Student: How does a nanobody grip a helical surface where greasy leucines and isoleucines lie among charged side chains? The target is a Gluconobacter protein containing a histidine kinase dimerisation/phosphoacceptor domain.

Target sequence: MPESSNSSPSVSATAPARRRSQDSGTFRHDLRNALAPALLCADILSTHSDEAVQQNAQTIIDALENALKLLKNSTSSR

Starting nanobody: QVQLQESGGGLVQAGGSLRLSCVASGRNIELDSTVWFRQAPGKERKFVAAIYDTLILYAESVKGRFTISRDNAKNTVHLQMNSLKPEDTAVYYCHSRNLEEIKRYWGKGTQVTVSS

Predicted starting complex, target first:
């Protein structure tokens, strides 16, 4: 089997055709707003006394911060 | 350097009111999420109230007594604390997260003491 290494995160040409009908600034704003409540709740949970809750909250924070970084990198020059 | 500064703490009788402020310097807080936490002596830090855009959350123990709000013109988040109880005695910290910069900030805290 050929190696399936496709680690090029800057390829915006792969965006679905349906998404091209939206203003990209509006989409990024809306997606950021959609993710923000989850990140807020994770921030709240990150100070919980239960270590398992803290660790899960940190995993969620890391994942959401990574999503926000990808979104930021897709908006303009890198 | 971006900083958060809390103010408005002090000593108050039970049943009284205080208004805390968290002022951000070095950026607009309009797109930030902001959380108030509190920590009583010998206890763990606990959630109090949070605001992001139109989303507002409260801990059950403060619901109906505390109101969080944001004043974008003054780059400030407020915590109005009414009907204060001795159990509300703590150092109150604000935490802010900027979603565009993907950075978090903590204030130094402000003491609230409620005497019976």
């Amino acid at each position: 089997m050929p190696e399936s290494s496709n680690s090029s995160p800057s390829v915006s040409a792969t965006a679905p055709a349906r998404r091209r009908s939206q203003d990209s600034g509006t989409f990024r704003h809306d997606l950021r707003n959609a993710l923000a409540p989850a990140l807020l709740c994770a921030d709240i949970l990150s100070t919980h006394s239960d270590e398992a809750v803290q660790q899960n909250a940190q995993t969620i924070i890391d994942a959401l911060e990574n999503a926000l970084k990808l979104l930021k990198n897709s908006t303009s020059s890198r | 350097q971006v900083q958060l500064q809390e103010s408005g703490g002090g000593l108050v009788q039970a049943g009284g009111s205080l208004r805390l402020s968290c002022v951000a310097s070095g950026r607009n807080i309009e797109l930030d999420s902001t959380v108030w936490f509190r920590q009583a002596p010998g206890k763990e830090r606990k959630f109090v109230a949070a605001i992001y855009d139109t989303l507002i959350l409260y801990a059950e123990s403060v619901k109906g007594r505390f109101t969080i709000s944001r004043d974008n013109a003054k780059n400030t988040v407020h915590l109005q604390m009414n009907s204060l109880k001795p159990e509300d005695t703590a150092v109150y910290y604000c935490h802010s997260r900027n979603l565009e910069e993907i950075k978090r900030y903590w204030g130094k805290g402000t003491q609230v003491t409620v005497s019976s």

Tutor: It has to cover nonpolar patches without burying charges that lack partners. All structures and binding changes here come from a prediction model, not from measurement. Numbering runs sequentially along each chain, without an antibody scheme.

Student: Take Y to W at position 52, in the binder's CDR2. The tyrosine hydrogen-bonds to the target's N33 and rests against A36.

Tutor: This is expected to enhance affinity, and the mutant becomes the running best. Tryptophan loses the hydrogen bond but lies across N33, A36 and P37, so its broader ring probably compensates by covering more helix.

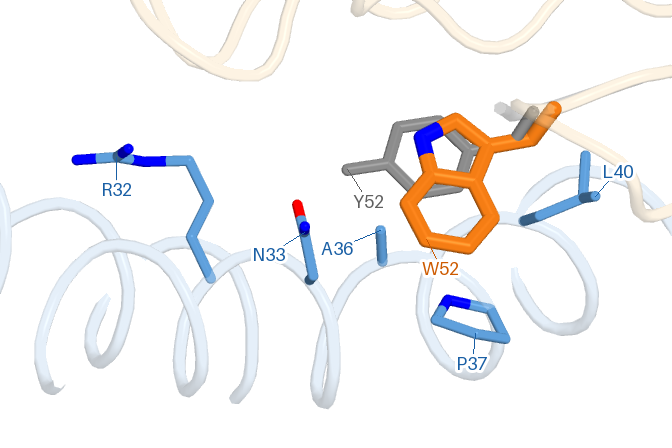
Y to W at position 52 near target N33, A36 and P37, with the old side chain gray, the new one orange and target residues blue. Throughout, dashed lines are the polar contacts of just the one model drawn; the text goes by what most predictions agree on, which may be fewer bonds.

Student: What about I to V at position 102, in CDR3? Isoleucine meets the target's E65, L68 and K69.

Tutor: It is predicted to be tolerated, leaving the running best unchanged. Valine reaches the same residues, so the extra carbon seems dispensable.

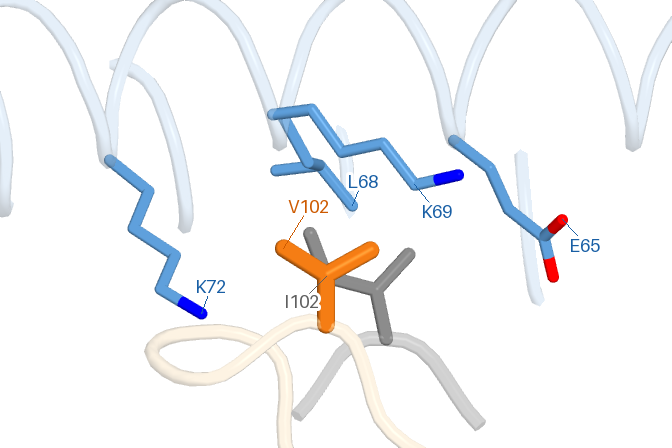
I to V at position 102, beside target E65, L68 and K69.

Student: And S to I at position 33, in CDR1, where serine only grazes the target's L40?

Tutor: That is expected to reduce affinity and is not kept. Isoleucine reaches target A36, L39 and L40, while binder V35 loses target I44. Filling one spot may disturb the fit nearby.

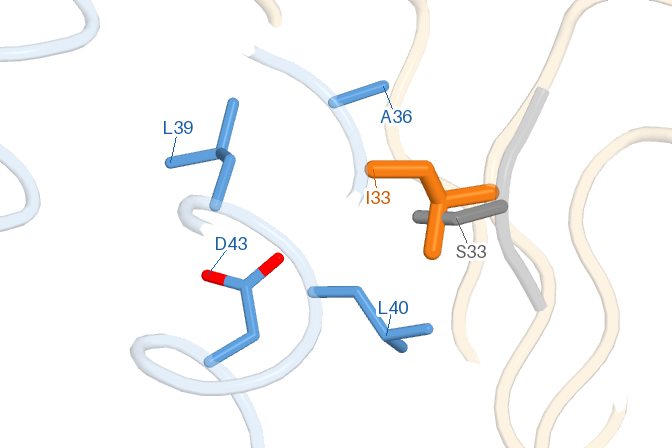
S to I at position 33, facing target A36, L39 and L40.

Student: Consider V to A at position 35, A to I at position 50 and I to Y at position 102. The old residues touch target I44, L40 and the E65/L68/K69 patch, respectively.

Tutor: The combination is predicted to be severely damaging. Binder A35 has no steady contact, while I50 and Y102 keep their predecessors' partners. Lost packing or crowding could be responsible, but no substitution is isolated.

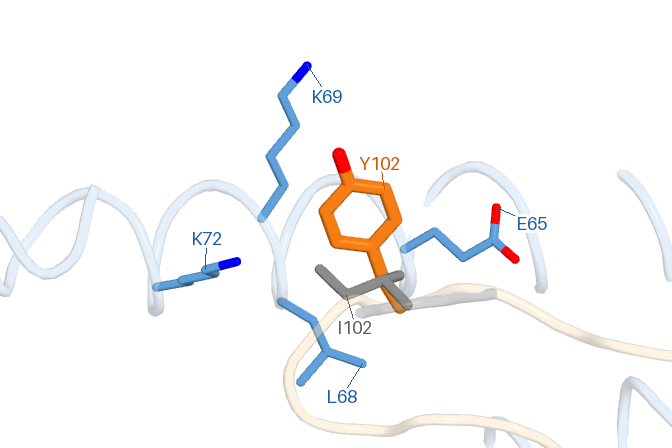
I to Y at position 102, beside target E65, L68 and K69.

Student: Suppose S to I at position 33 and I to V at position 102 come with D to K at position 53. Serine skims target L40, isoleucine meets E65, L68 and K69, and aspartate has no steady partner.

Tutor: Together they are expected to enhance affinity, and all enter the running best. Binder I33 covers target A36, L39 and L40, V102 holds its patch, and K53 brushes N33. In the binder's framework, K46 and F47 gain hydrogen bonds to target T47, and E44 to Q54. Since I33 alone is unfavorable and V102 neutral, either K53 or the combination probably improves the seating.

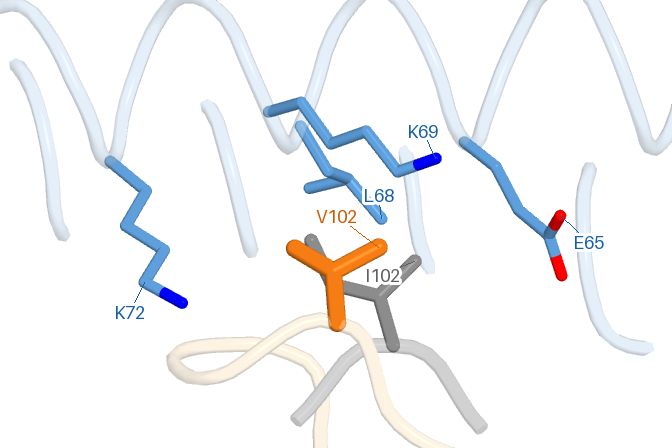
I to V at position 102, near target E65, L68, K69 and K72.

Student: Next come L to D at position 31, L to R at position 57 and N to D at position 98. Only L57 has steady contacts, with target L40 and I44.

Tutor: This mutant is predicted to be advantageous and becomes the running best. Arginine keeps both contacts, plausibly through its hydrocarbon stem, and binder L55 gains target L40. Neither aspartate engages the target, and the contacts leave the source of the gain unclear.

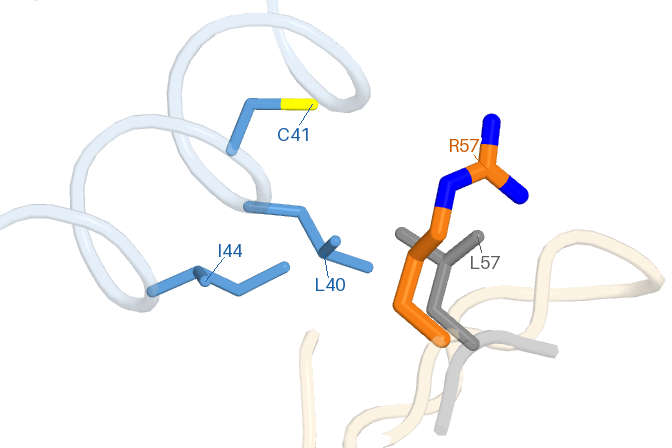
L to R at position 57, near target L40 and I44.

Student: How about R to H at position 57, K to A at position 103 and R to H at position 104? R57 lies against target L40 and I44, K103 has no steady partner, and R104 grazes E65.

Tutor: Little change in affinity is expected, so the running best stands. Histidine at 57 retains L40 and I44, while the other new residues make no lasting contact. These positive charges appear unnecessary.

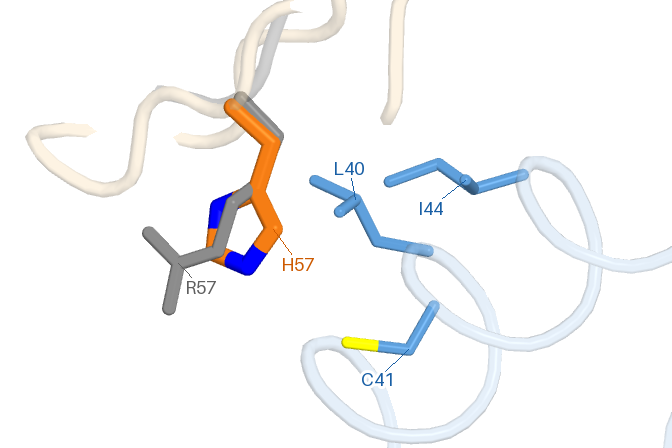
R to H at position 57, near target L40 and I44.

Student: Take R to S at position 97, L to K at position 99 and R to S at position 104. R97 forms salt bridges with target D43 and E65 and touches L39. L99 skims R32, A36, L39 and L68, and R104 skims E65.

Tutor: These are expected to reduce affinity. Binder S97 merely brushes D43, K99 meets R32, A36 and L68, and S104 has no steady contact. The lost salt bridges are a likely cause, though placing lysine near the target's R32 may also cost something.

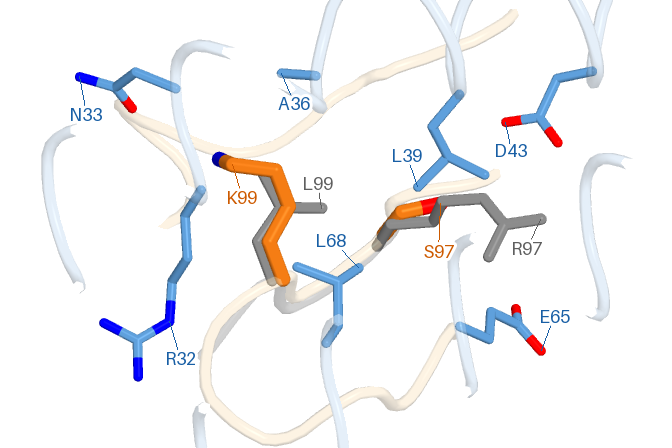
L to K at position 99 and R to S at position 97, with target R32, D43 and E65.

Student: What of W to S at position 52, R to Y at position 57 and E to Q at position 100? Tryptophan covers target N33, A36 and P37, arginine meets L40 and I44, and glutamate pairs with R32.

Tutor: The prediction is that they are damaging. Serine only grazes L40, tyrosine adds target C41 to arginine's contacts, and glutamine touches R32 without a salt bridge. Losing the aromatic cover at 52 may matter, but the effects cannot be separated.

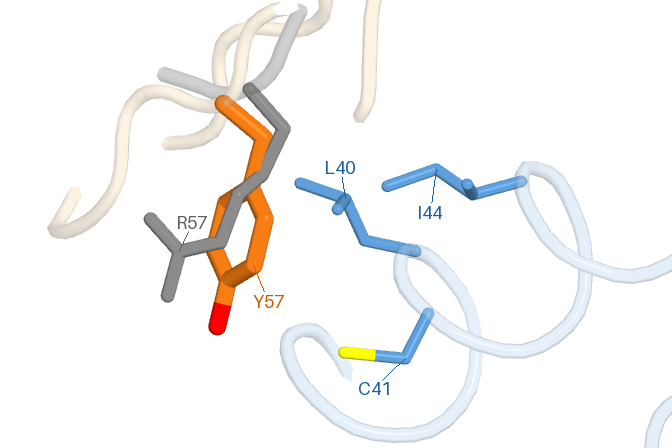
R to Y at position 57, beside target L40, C41 and I44.

Student: Now I to M at position 51, W to Y at position 52 and E to W at position 101. I51 brushes target L40, W52 covers N33, A36 and P37, and E101 holds K72 by a salt bridge and a backbone hydrogen bond.

Tutor: This set is predicted to be tolerated, without displacing the running best. Methionine still brushes L40, and W101 leans on K72 without those bonds. Tyrosine hydrogen-bonds to N33 and touches A36 and now P37, which may explain why either ring serves in this setting.

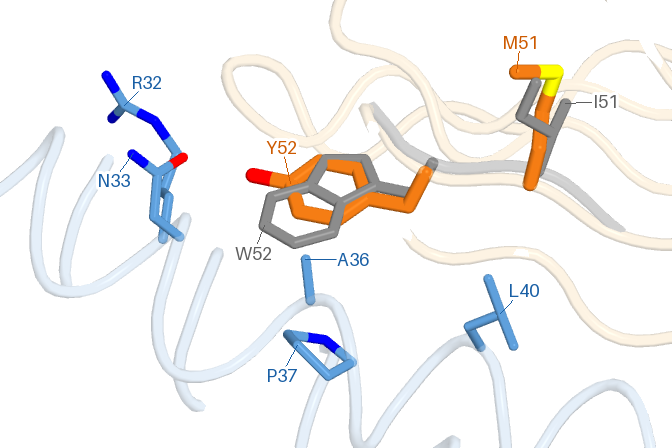
W to Y at position 52 and I to M at position 51, near target N33, A36, P37 and L40.

Student: Consider I to N at position 33, A to E at position 50 and V to D at position 102. Isoleucine covers target A36, L39 and L40, alanine touches L40, and valine meets E65, L68 and K69.

Tutor: They are expected to reduce affinity sharply. No reliable binding arrangement emerges, so new contacts cannot be described. Polar groups facing leucines would shed water for little return, and binder D102 might repel target E65.

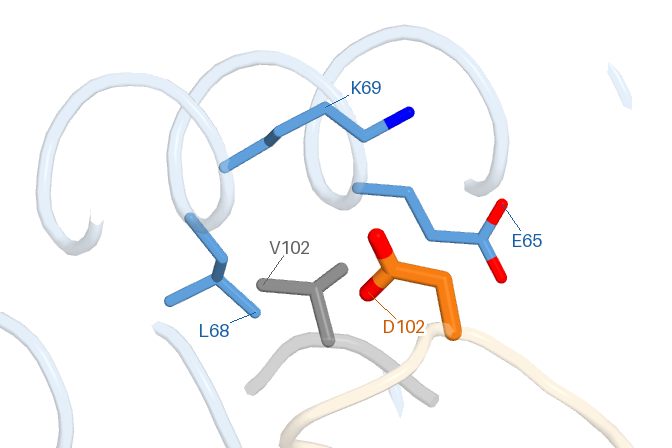
V to D at position 102, with target E65, L68 and K69.

Student: And V to W at position 35 alone? Valine sits just within reach of the target's D43.

Tutor: It is predicted to be damaging. Tryptophan contacts target L40, D43 and I44, but binder F37, K46 and F47 lose their links to target T47. The bulky ring probably props the framework away from the helix.

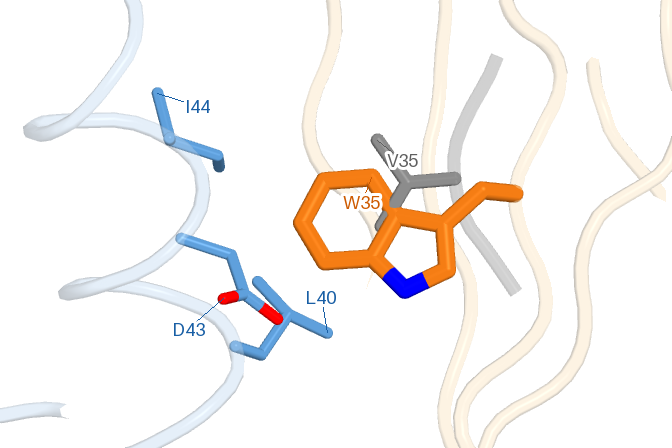
V to W at position 35, facing target L40, D43 and I44.

Student: Take I to R at position 33, R to K at position 57 and H to L at position 95. I33 covers target A36, L39 and L40, R57 meets L40 and I44, and H95 grazes D43.

Tutor: This mutant is expected to reduce affinity greatly. Binder R33 loses L39, K57 loses L40, and L95 still only grazes D43. A charge pressed into the nonpolar patch is a plausible cause, though not an isolated one.

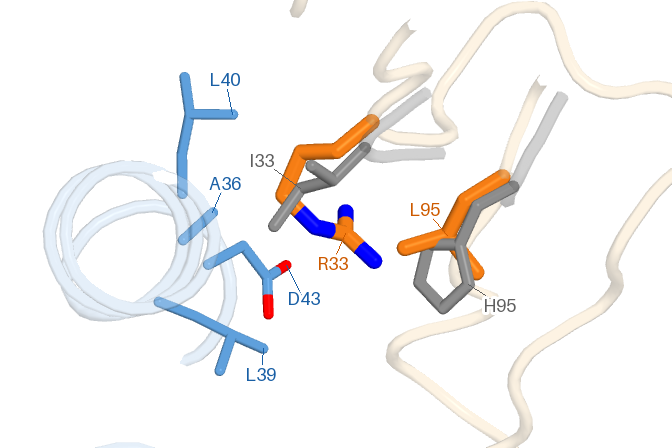
I to R at position 33 and H to L at position 95, near target A36, L39, L40 and D43.

Student: What about N to T at position 28, R to H at position 57 and R to P at position 104? N28 has no steady partner, R57 touches target L40 and I44, and R104 skims E65.

Tutor: Predicted affinity is about the same, and the running best stays. Histidine again keeps both contacts, while threonine and proline make no steady ones, suggesting that 28 and 104 are peripheral.

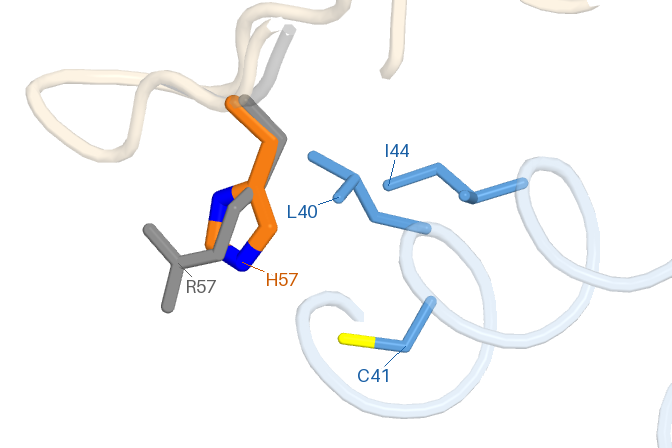
R to H at position 57, beside target L40, C41 and I44.

Student: Next are L to Y at position 55, E to T at position 100 and E to D at position 101. Leucine touches target P37 and L40, and the glutamates pair with R32 and K72, respectively.

Tutor: They are predicted to be tolerated, though not carried forward. Tyrosine keeps P37, threonine brushes R32 and K72, and aspartate keeps a backbone hydrogen bond to K72. Both salt bridges disappear, so they seem to add little, perhaps because water competes for them.

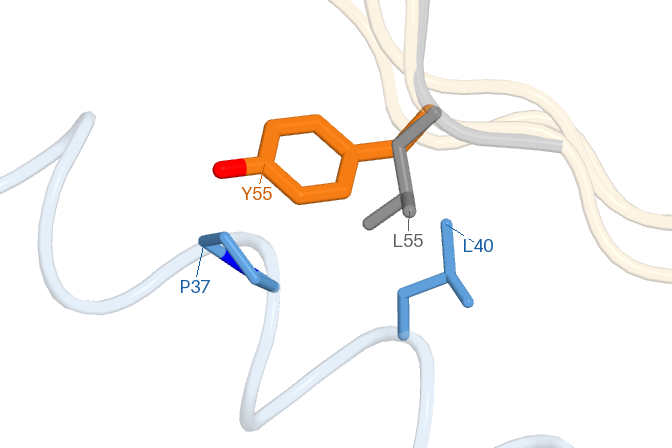
L to Y at position 55, near target P37 and L40.

Student: And I to Y at position 33 alone, replacing the isoleucine against target A36, L39 and L40?

Tutor: That is expected to reduce affinity. Tyrosine keeps those contacts and hydrogen-bonds to D43, but binder L55 loses target P37 and binder R57 loses L40. The larger ring may nudge CDR2 out of place.

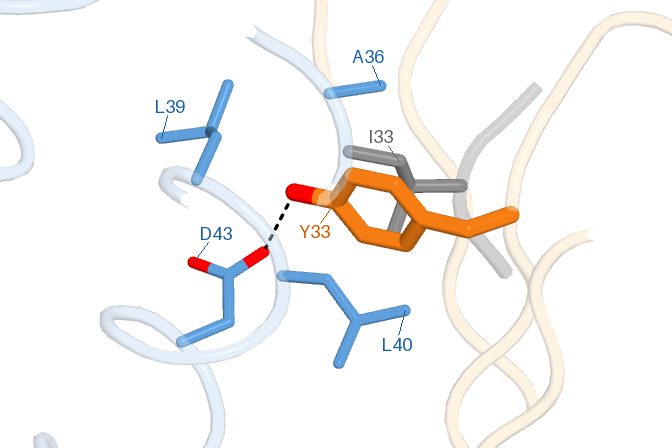
I to Y at position 33, facing target A36, L39, L40 and D43.

Student: Consider N to T at position 28, T to I at position 34 and R to S at position 104. Only R104 reaches the target, lightly, at E65.

Tutor: No real shift in affinity is expected, so the running best remains. None of the new residues makes steady contact. That S104 is accepted here points toward 97 or 99 in the earlier mutant containing it.

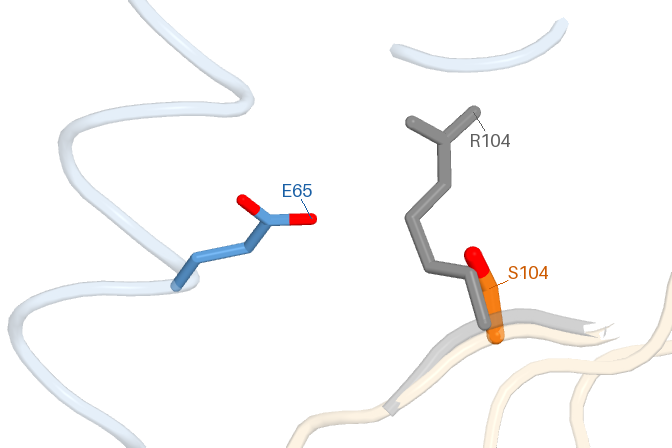
R to S at position 104, near target E65.

Student: What of L to T at position 55, E to Y at position 101 and R to K at position 104? L55 touches target P37 and L40, E101 bonds to K72, and R104 grazes E65.

Tutor: These are predicted to be tolerated, with no advance on the running best. Threonine only skims L40 and tyrosine K72, while lysine forms a salt bridge with E65. Either the changes offset each other or these contacts count for little.

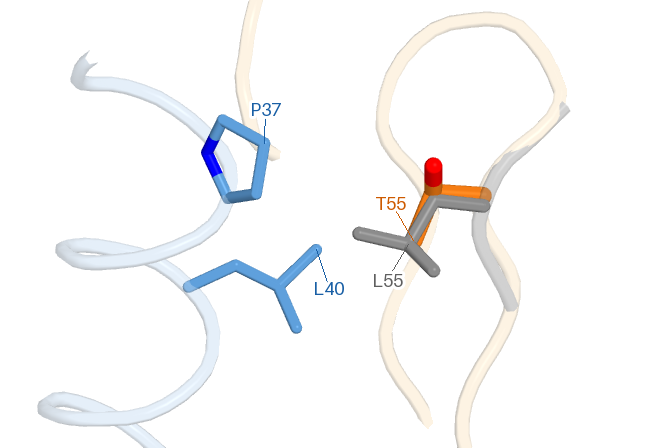
L to T at position 55, near target P37 and L40.

Student: Which design is best overall?

Tutor: The one carrying D31, I33, W52, K53, R57, D98 and V102. It has a confidently modelled interface and is predicted to bind far better than the starting nanobody.

Final sequence: QVQLQESGGGLVQAGGSLRLSCVASGRNIEDDITVWFRQAPGKERKFVAAIWKTLIRYAESVKGRFTISRDNAKNTVHLQMNSLKPEDTAVYYCHSRDLEEVKRYWGKGTQVTVSS

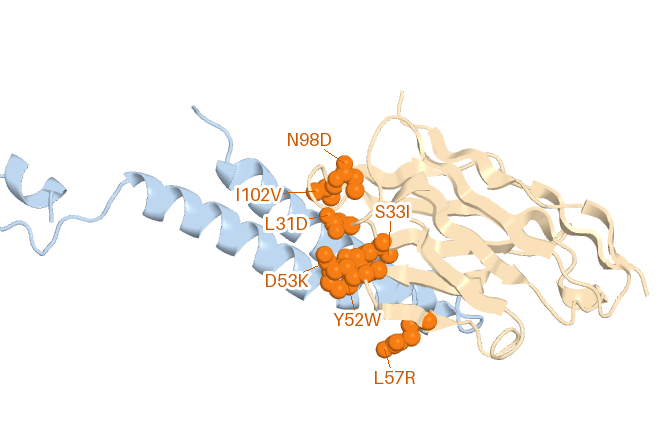
The final complex, with the target pale blue, the binder pale orange and side chains differing from the start as orange spheres.

Student: So what does this target want from a binder?

Tutor: The predictions favor close-fitting cover of the target's A36, P37, L39, L40 and I44. On the binder, that means an aromatic ring at 52, small residues at 35 and 50 (valine and alanine here), and arginine or histidine at 57. Isoleucine suits 33, but is favored only in company with K53 and V102.

They also favor keeping binder R97 between target D43 and E65, valine or isoleucine at 102 against target L68, and framework F37, K46 and F47 close to target T47. Binder positions 55, 100, 101 and 104 appear more forgiving, although that evidence comes from combined substitutions.

The predictions argue against polar or charged groups on the nonpolar patches, and against large rings at 33 or 35, whose added contacts come at the expense of neighboring ones.